# Side-chain swaps in a nanobody against a Nif11 domain

A phenylalanine, third from the end of the chain, offers a large nonpolar ring at one end of a helical site otherwise rich in lysines and aliphatic residues. It belongs to the target, a Nif11 domain-containing protein from Bacillota. The binder is a 123-residue nanobody.

Target sequence: MDIKKSIEELVDKIKNDKELRDNFTKDPVATVEKLLGVDLPEEQINQIVDAIKAKISLDKISSFFQK

Starting nanobody: QVQLVESGGGLVQAGGSLRLSCAASGATSSILVMTWFRQAPGKEREFVAAVTLIVGITTYLPSVKGRFTISRDNAKNTVYLQMSSLKPEDTAVYYCGGGKSSLNRYRGVIDYWGQGTQVTVSS

A model of the two together, with the target as the first chain:
């Protein structure tokens, strides 16, 4: 199981669903907990949230400057 | 406050290799993405590569994919760009950029920039 692929899949779900995008912006921890459906320590959830944010930022950077 | 310092640029013959470094210092814990950009004289700044710092997801400019590799050393707060099979068109000033975690409509994409390091590829 590739953690990079798992983060990419979560990002795709969030980007392709307006409600998930809005919820992630408003409450990223709750959104991730709901998407994963598992009970993880807060620190692990925060790391996943930050990894998702990082991938979204990376996609914005690459898309904006590669036009 | 964050400072980014690039190093490792220089003159190299076509087909050669260089490794660029970007050392980050200061309040670096908020940086989630590190990037490399380049700017040739008379051209706009061009994205080259990026890496996410938590899990290491990478993206590359298509023309450098397979020739350049971005990597990170989180213990040293340093990101690298290994450039190989260099071509004269890779000649540019290379800049390191750092992006913070912000997803709202009010923030830019790159929050911190280095001063740049010159790469010159001769034929």
């Amino acid at each position: 199981m590739d953690i990079k692929k798992s983060i990419e899949e979560l990002v795709d779900k969030i980007k392709n669903d307006k409600e998930l995008r809005d919820n992630f912006t408003k409450d990223p921890v709750a959104t991730v907990e709901k998407l994963l459906g598992v009970d993880l320590p807060e620190e692990q959830i925060n790391q996943i949230v930050d990894a998702i944010k990082a991938k979204i930022s990376l996609d914005k950077i690459s898309s904006f400057f590669q036009k | 406050q964050v400072q980014l310092v690039e190093s490792g640029g220089g003159l190299v013959q076509a087909g050669g290799s260089l490794r660029l470094s970007c050392a980050a210092s200061g309040a670096t814990s908020s940086i989630l993405v590190m990037t490399w950009f380049r700017q040739a004289p008379g051209k706009e700044r061009e994205f080259v590569a990026a890496v996410t710092l938590i899990v290491g997801i990478t993206t590359y400019l298509p023309s450098v994919k397979g020739r350049f590799t971005i990597s990170r050393d989180n213990a040293k707060n340093t990101v690298y760009l290994q450039m190989s099979s260099l071509k004269p068109e890779d000649t540019a000033v290379y800049y390191c950029g750092g992006g913070k975690s912000s997803l709202n409509r009010y923030r830019g994409v790159i929050d911190y920039w280095g001063q740049g390091t010159q790469v010159t590829v001769s034929s």

Numbering runs sequentially along each chain, not by an antibody scheme. Swaps are always in the binder, and target residues are marked as such. All structures are modeled, and their implications for binding are estimates that no experiment has tested.

1. In CDR2, V55 rests on target A51. In CDR3, S102 grazes target S57 and K60, while V109 lies against target K60 and I61. Do V55L, S102L and V109I together predict a better, worse or equivalent binder? A far worse one. The mutant has no reliable placement on the target. All three side chains grow, so crowding is plausible, but no single swap can be blamed.

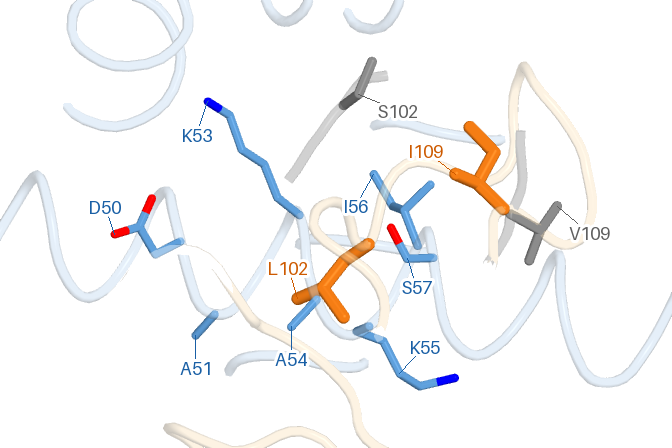
S102L and V109I are overlaid on the earlier pose near target K53, I56 and S57, with old side chains gray, new ones orange and target residues blue. Only one of the repeated predictions is pictured each time, with dashes for its possible hydrogen bonds; the text goes by what most predictions agree on, which may be fewer bonds.

2. L32 in CDR1 contacts target D50 and A54, I57 in CDR2 meets target K4, I7 and K55, and V109 touches target K60 and I61. With L32F, I57K and V109D, is the binder expected to hold on any differently? Yes, its predicted hold is far weaker. No convincing bound arrangement emerges. Two nonpolar contacts become charged, one placing lysine among lysines, which may be costly, as may the bulkier ring at 32.

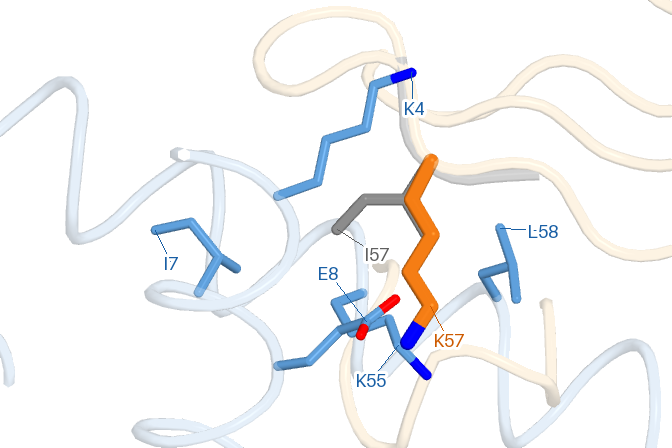
I57K is overlaid on the earlier pose beside target K4, I7 and K55.

3. V51 in CDR2 only brushes target L58. What does V51L do to the modeled strength of the complex? It weakens it greatly, leaving the binding position uncertain. So faint a contact does not explain the loss; perhaps valine supports the shape of the loop.

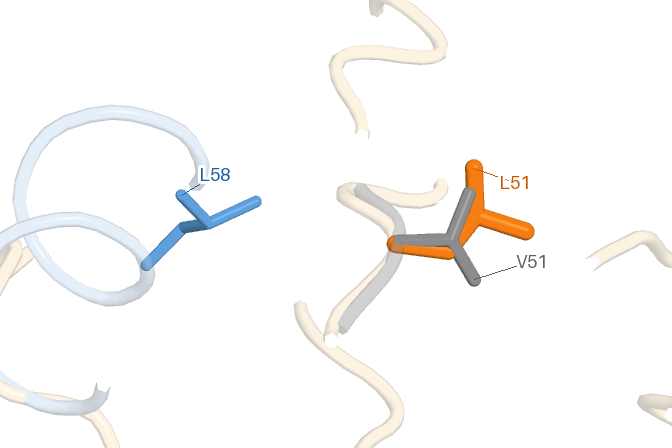
V51L is overlaid on the earlier pose near target L58.

4. T59 in CDR2 sits against target L58. In CDR3, S101 meets target K53, and L103 meets target F24, K53 and I56. Are T59R, S101L and L103M tolerated without loss of predicted affinity? Yes, it is about unchanged, and the starting design stays the best so far. R59 touches target L58 and S62 and forms a salt bridge with target D59, but approaches the like charge of target K55. L101 keeps target K53. M103 retains target F24 and I56 and adds a backbone hydrogen bond to target K60, which V109 stops touching. Gains and costs may cancel.

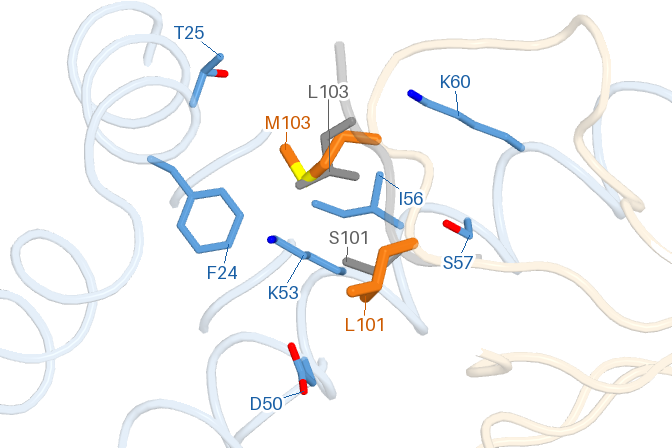
L103M and S101L appear with target F24, K53, I56 and K60.

5. L32 covers target D50 and A54, K100 in CDR3 skims target S57, and S101 touches target K53. Is a mutant with L32G, K100R and S101A predicted to bind better, worse or equally well? Far worse, with no dependable model of the complex. Removing the leucine side chain could leave a gap against the helix, although the other swaps may contribute.

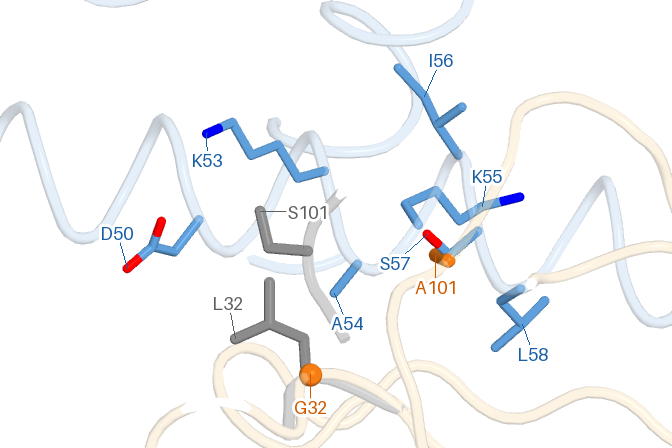
S101A and L32G are superimposed on the earlier pose near target D50, K53 and A54.

6. T52 in CDR2 nestles against target A54 and L58. If we swap in T52L, does the modeled hold change? Yes, it loosens. The new contacts cannot be trusted, but leucine, though chemically suited to these nonpolar neighbors, may be too long for the space.

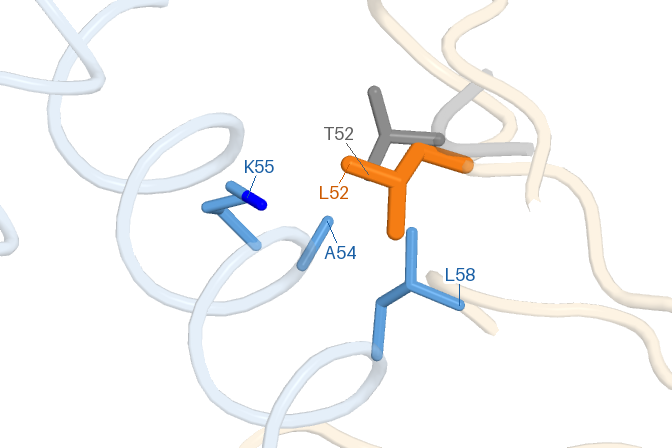
T52L appears with target A54, K55 and L58.

7. T52G removes that same threonine side chain from target A54 and L58. What does it do to the predicted strength of the complex? It weakens it, and the binder finds no well-defined position. With both a larger and a smaller residue faring worse, threonine's compact, branched shape seems to matter.

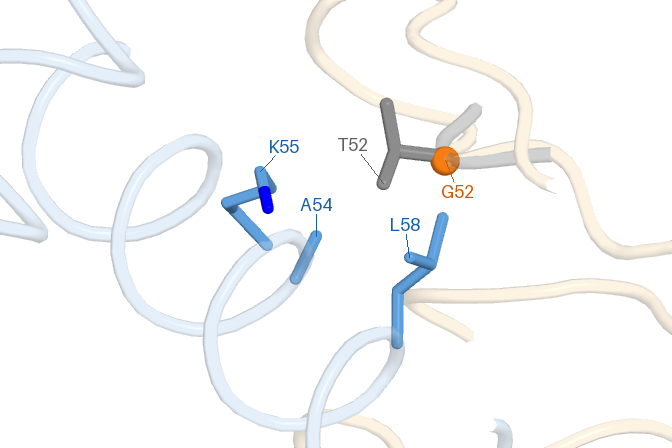
T52G is overlaid on the earlier pose beside target A54 and L58.

8. V109 leans on target K60 and I61 from CDR3. Is V109S tolerated without loss of computed affinity? No, predicted affinity falls, and the bound geometry is unclear. Small, polar serine probably covers the target's isoleucine and the hydrocarbon stem of its lysine less well than valine does.

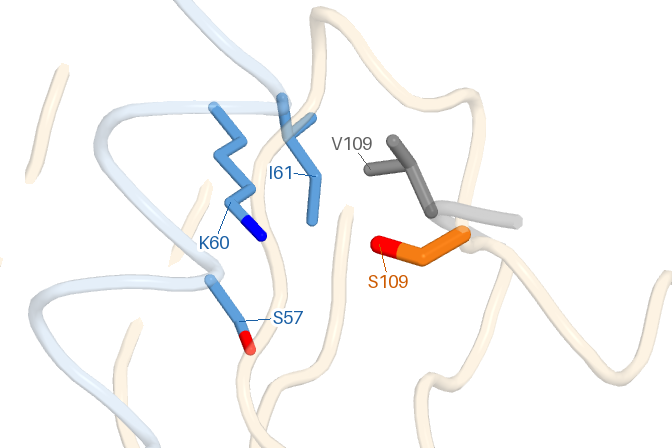
V109S is superimposed on the earlier pose near target S57, K60 and I61.

9. V33 in CDR1 contacts target A54 and I61, Y106 in CDR3 has no consistent target partner, and V109 meets target K60 and I61. Do V33L, Y106N and V109P predict a better, worse or equivalent binder? A far better one, and all three swaps carry forward. L33 now rests on target S57 and L58, N106 still lacks a steady partner, and P109 spans target S57, K60, I61, F64 and F65. Binder W113 gains target F65, while framework F47 loses target F65 and Q66, and I110 leaves target I61. Proline may stiffen CDR3 while presenting its ring to the phenylalanines, but this mutant cannot apportion the credit.

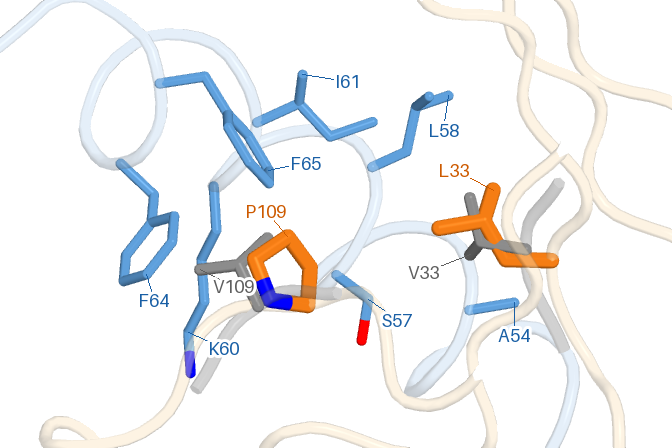
V109P and V33L appear with target S57, L58, I61, F64 and F65.

10. In the best design so far, I110 in CDR3 lies against target F65. With I110V, is the binder expected to hold on any differently? Yes, it holds better in the prediction, and the swap is kept. V110 only grazes target F65, but L103 gains contact with target K53 and R107 gains a backbone hydrogen bond to target K60, while V55 loses target I3. Trimming one carbon may let the rest of CDR3 settle more favorably.

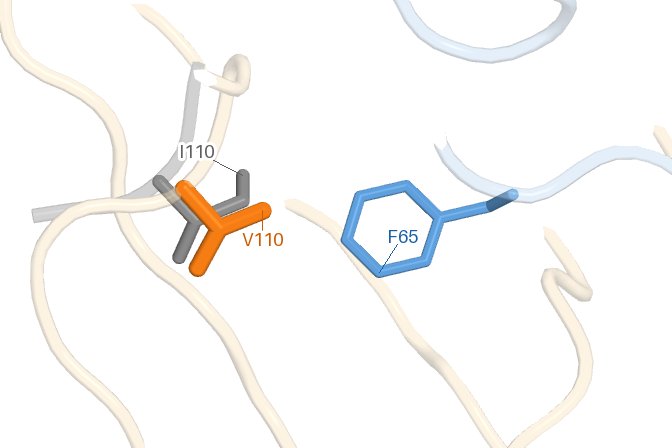
I110V appears beside target F65.

11. T52 still sits against target A54 and L58. What does T52K do to the computed strength of the complex? It weakens it sharply, and no credible placement remains. Lysine probably overfills this snug spot and brings a charge to nonpolar neighbors, with target K55 nearby.

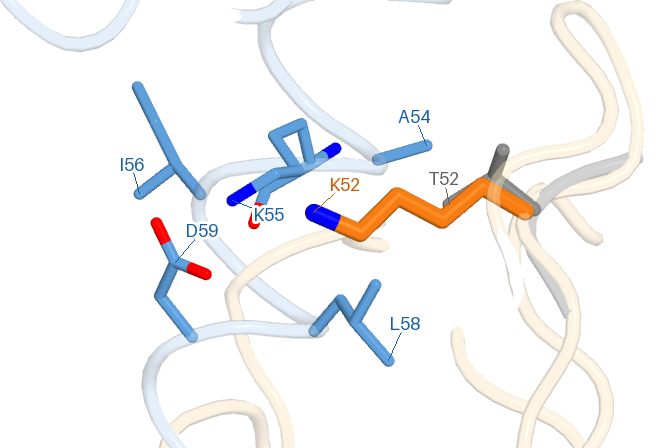
T52K is overlaid on the earlier pose near target A54, K55, L58 and D59.

12. A50 in CDR2 lightly touches target L58 and I61, N106 now brushes target F64, and P109 covers target S57, K60, I61, F64 and F65. Are A50P, N106V and P109S tolerated without loss of predicted affinity? No, it drops steeply, and the complex cannot be modeled with confidence. Serine may forfeit proline's broad contact, while proline at 50 could distort the strand entering CDR2. These effects are not separated here.

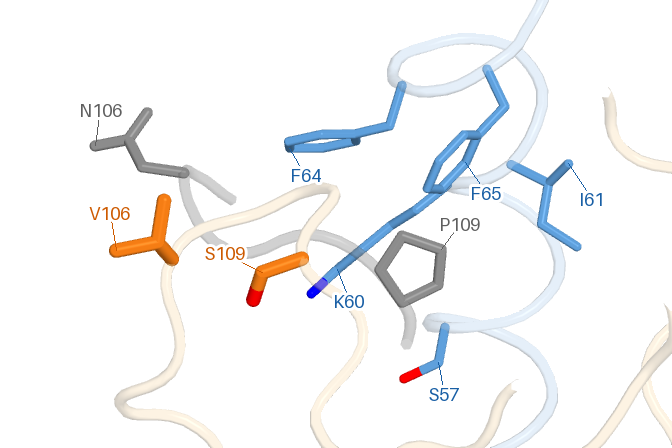
P109S and N106V are superimposed on the earlier pose near target I61, F64 and F65.

13. I54 in CDR2 lies across target Q47, D50 and A51. Does I54Q predict a better, worse or equivalent binder? A worse one. Q54 keeps target D50 and A51 but loses target Q47. Although V55 regains target I3, S101 leaves target K53, L103 leaves target T25, and N104 loses its backbone hydrogen bond to target K60. A branched nonpolar side chain seems to seat the binder better, even on this partly polar patch.

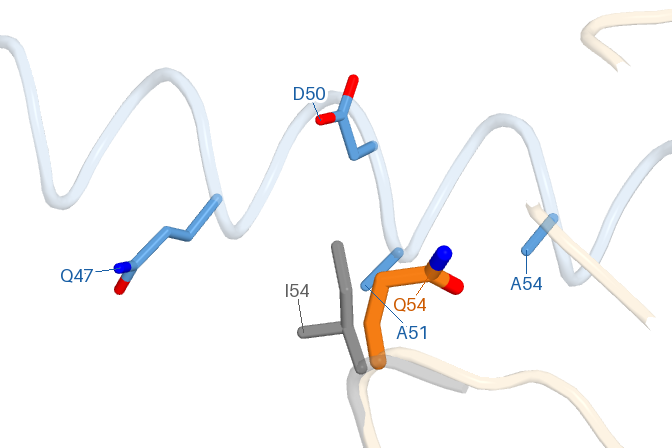
I54Q appears with target Q47, D50 and A51.

14. S101 rests against target K53. If we swap in S101G, does the modeled hold change? Yes, it tightens, and this mutant becomes the best design so far. G101 only skims target K53 and S57, and L103 loses target T25, so the contacts do not explain the gain. Glycine may permit a backbone bend that suits CDR3.

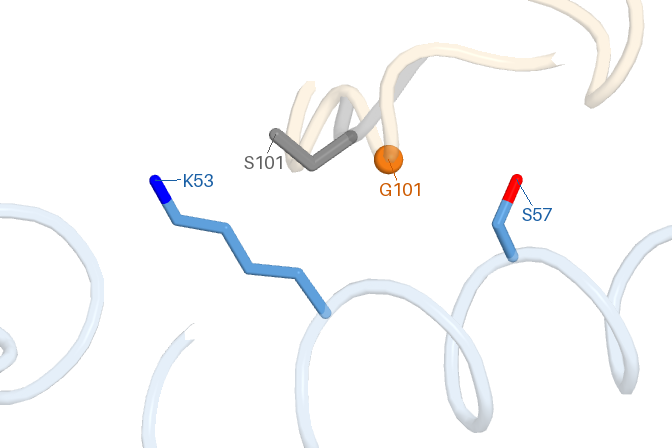
S101G appears beside target K53 and S57.

15. G101 makes only glancing contact with target K53 and S57. What does G101H do to the predicted strength of the complex? It weakens it greatly. H101 lies against target K53, while I54 loses target Q47. The added contact apparently fails to repay the cost of fitting a rigid ring and giving up glycine's freedom.

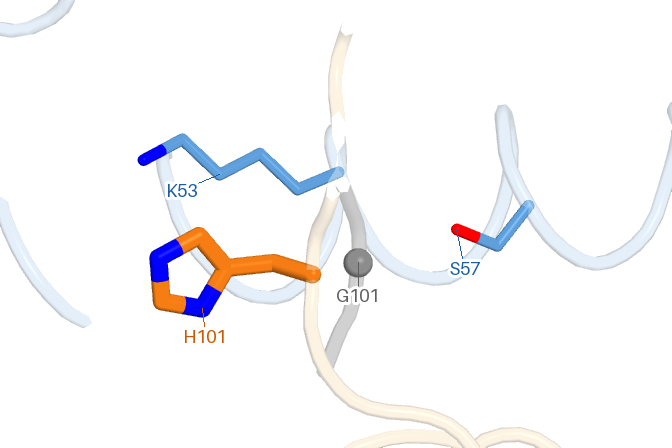
G101H appears beside target K53 and S57.

16. L32 touches target D50, K53 and A54, L33 touches target S57 and L58, and P109 spans target S57, K60, I61, F64 and F65. Are L32N, L33V and P109D tolerated without loss of computed affinity? No, the predicted loss is large, and the binder's position is unresolved. Aspartate beside a nonpolar patch is a likely liability, though polar N32 and shorter V33 may also erode packing.

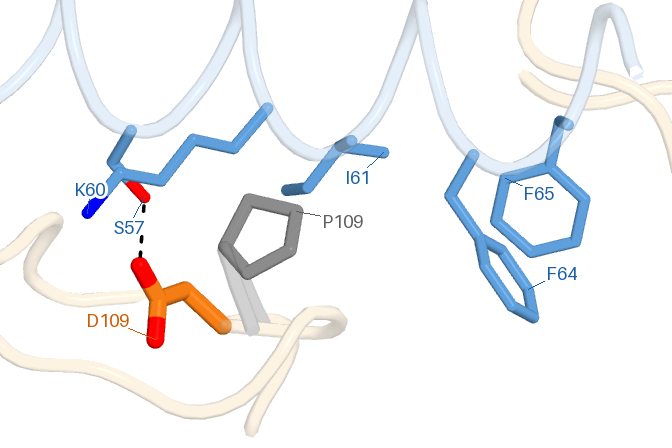
P109D appears with target K60, I61, F64 and F65.

17. G101, still in place, brushes target K53 and S57. Does G101W predict a better, worse or equivalent binder? A far worse one. W101 reaches target F24, K53 and I56, but L103 loses target F24 and K53. I54 also loses target Q47, while I57 gains target L58. Tryptophan seems to displace a useful neighbor, so its new contacts come at a price.

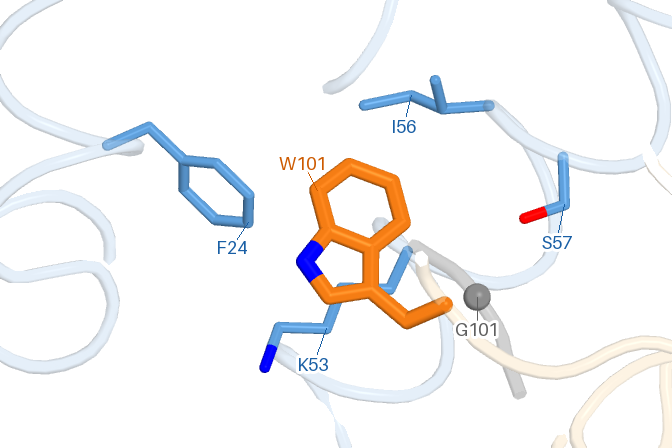
G101W appears with target F24, K53, I56 and S57.

The best design overall carries V33L, S101G, Y106N, V109P and I110V. Its interface is modeled with confidence, and it is predicted to bind far better than the starting nanobody.

Final sequence: QVQLVESGGGLVQAGGSLRLSCAASGATSSILLMTWFRQAPGKEREFVAAVTLIVGITTYLPSVKGRFTISRDNAKNTVYLQMSSLKPEDTAVYYCGGGKGSLNRNRGPVDYWGQGTQVTVSS

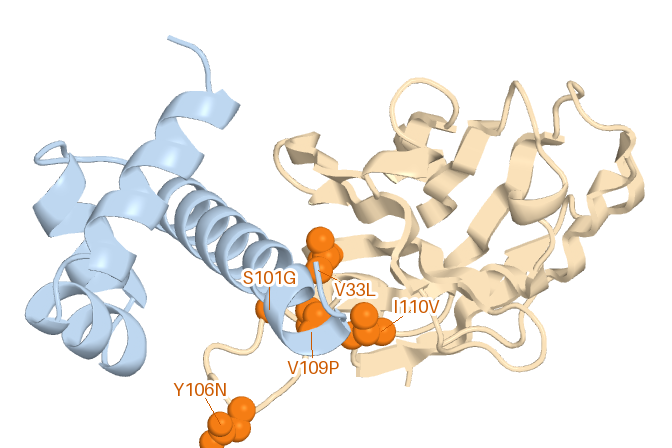
The final complex shows the target in pale blue and the binder in pale orange, with side chains that differ from the start as orange spheres.

The predictions favor closely fitted, mostly nonpolar side chains along the target's helices. In CDR1, L32 covers target D50, K53 and A54, and L33 covers target S57 and L58, though neither position is varied alone. In CDR2, compact T52 fits target A54 and L58, branched I54 suits target Q47, D50 and A51, and I57 lies against target K4, I7 and K55. Framework F37 and F47 meet target F65 and I61, respectively.

In CDR3, the favored arrangement has proline at 109 against target I61, F64 and F65, leucine at 103 on target F24 and K53, and backbone hydrogen bonds from S102, N104 and R107 to target K60. Glycine at 101 and valine at 110 do better than their larger predecessors despite touching the target less.

The predictions argue against leucine at 51, against glycine, leucine or lysine at 52, and against glutamine at 54. They also disfavor aromatic rings at 101, although leucine passes there alongside other swaps. At 109, they disfavor serine and, on evidence from combined swaps only, aspartate.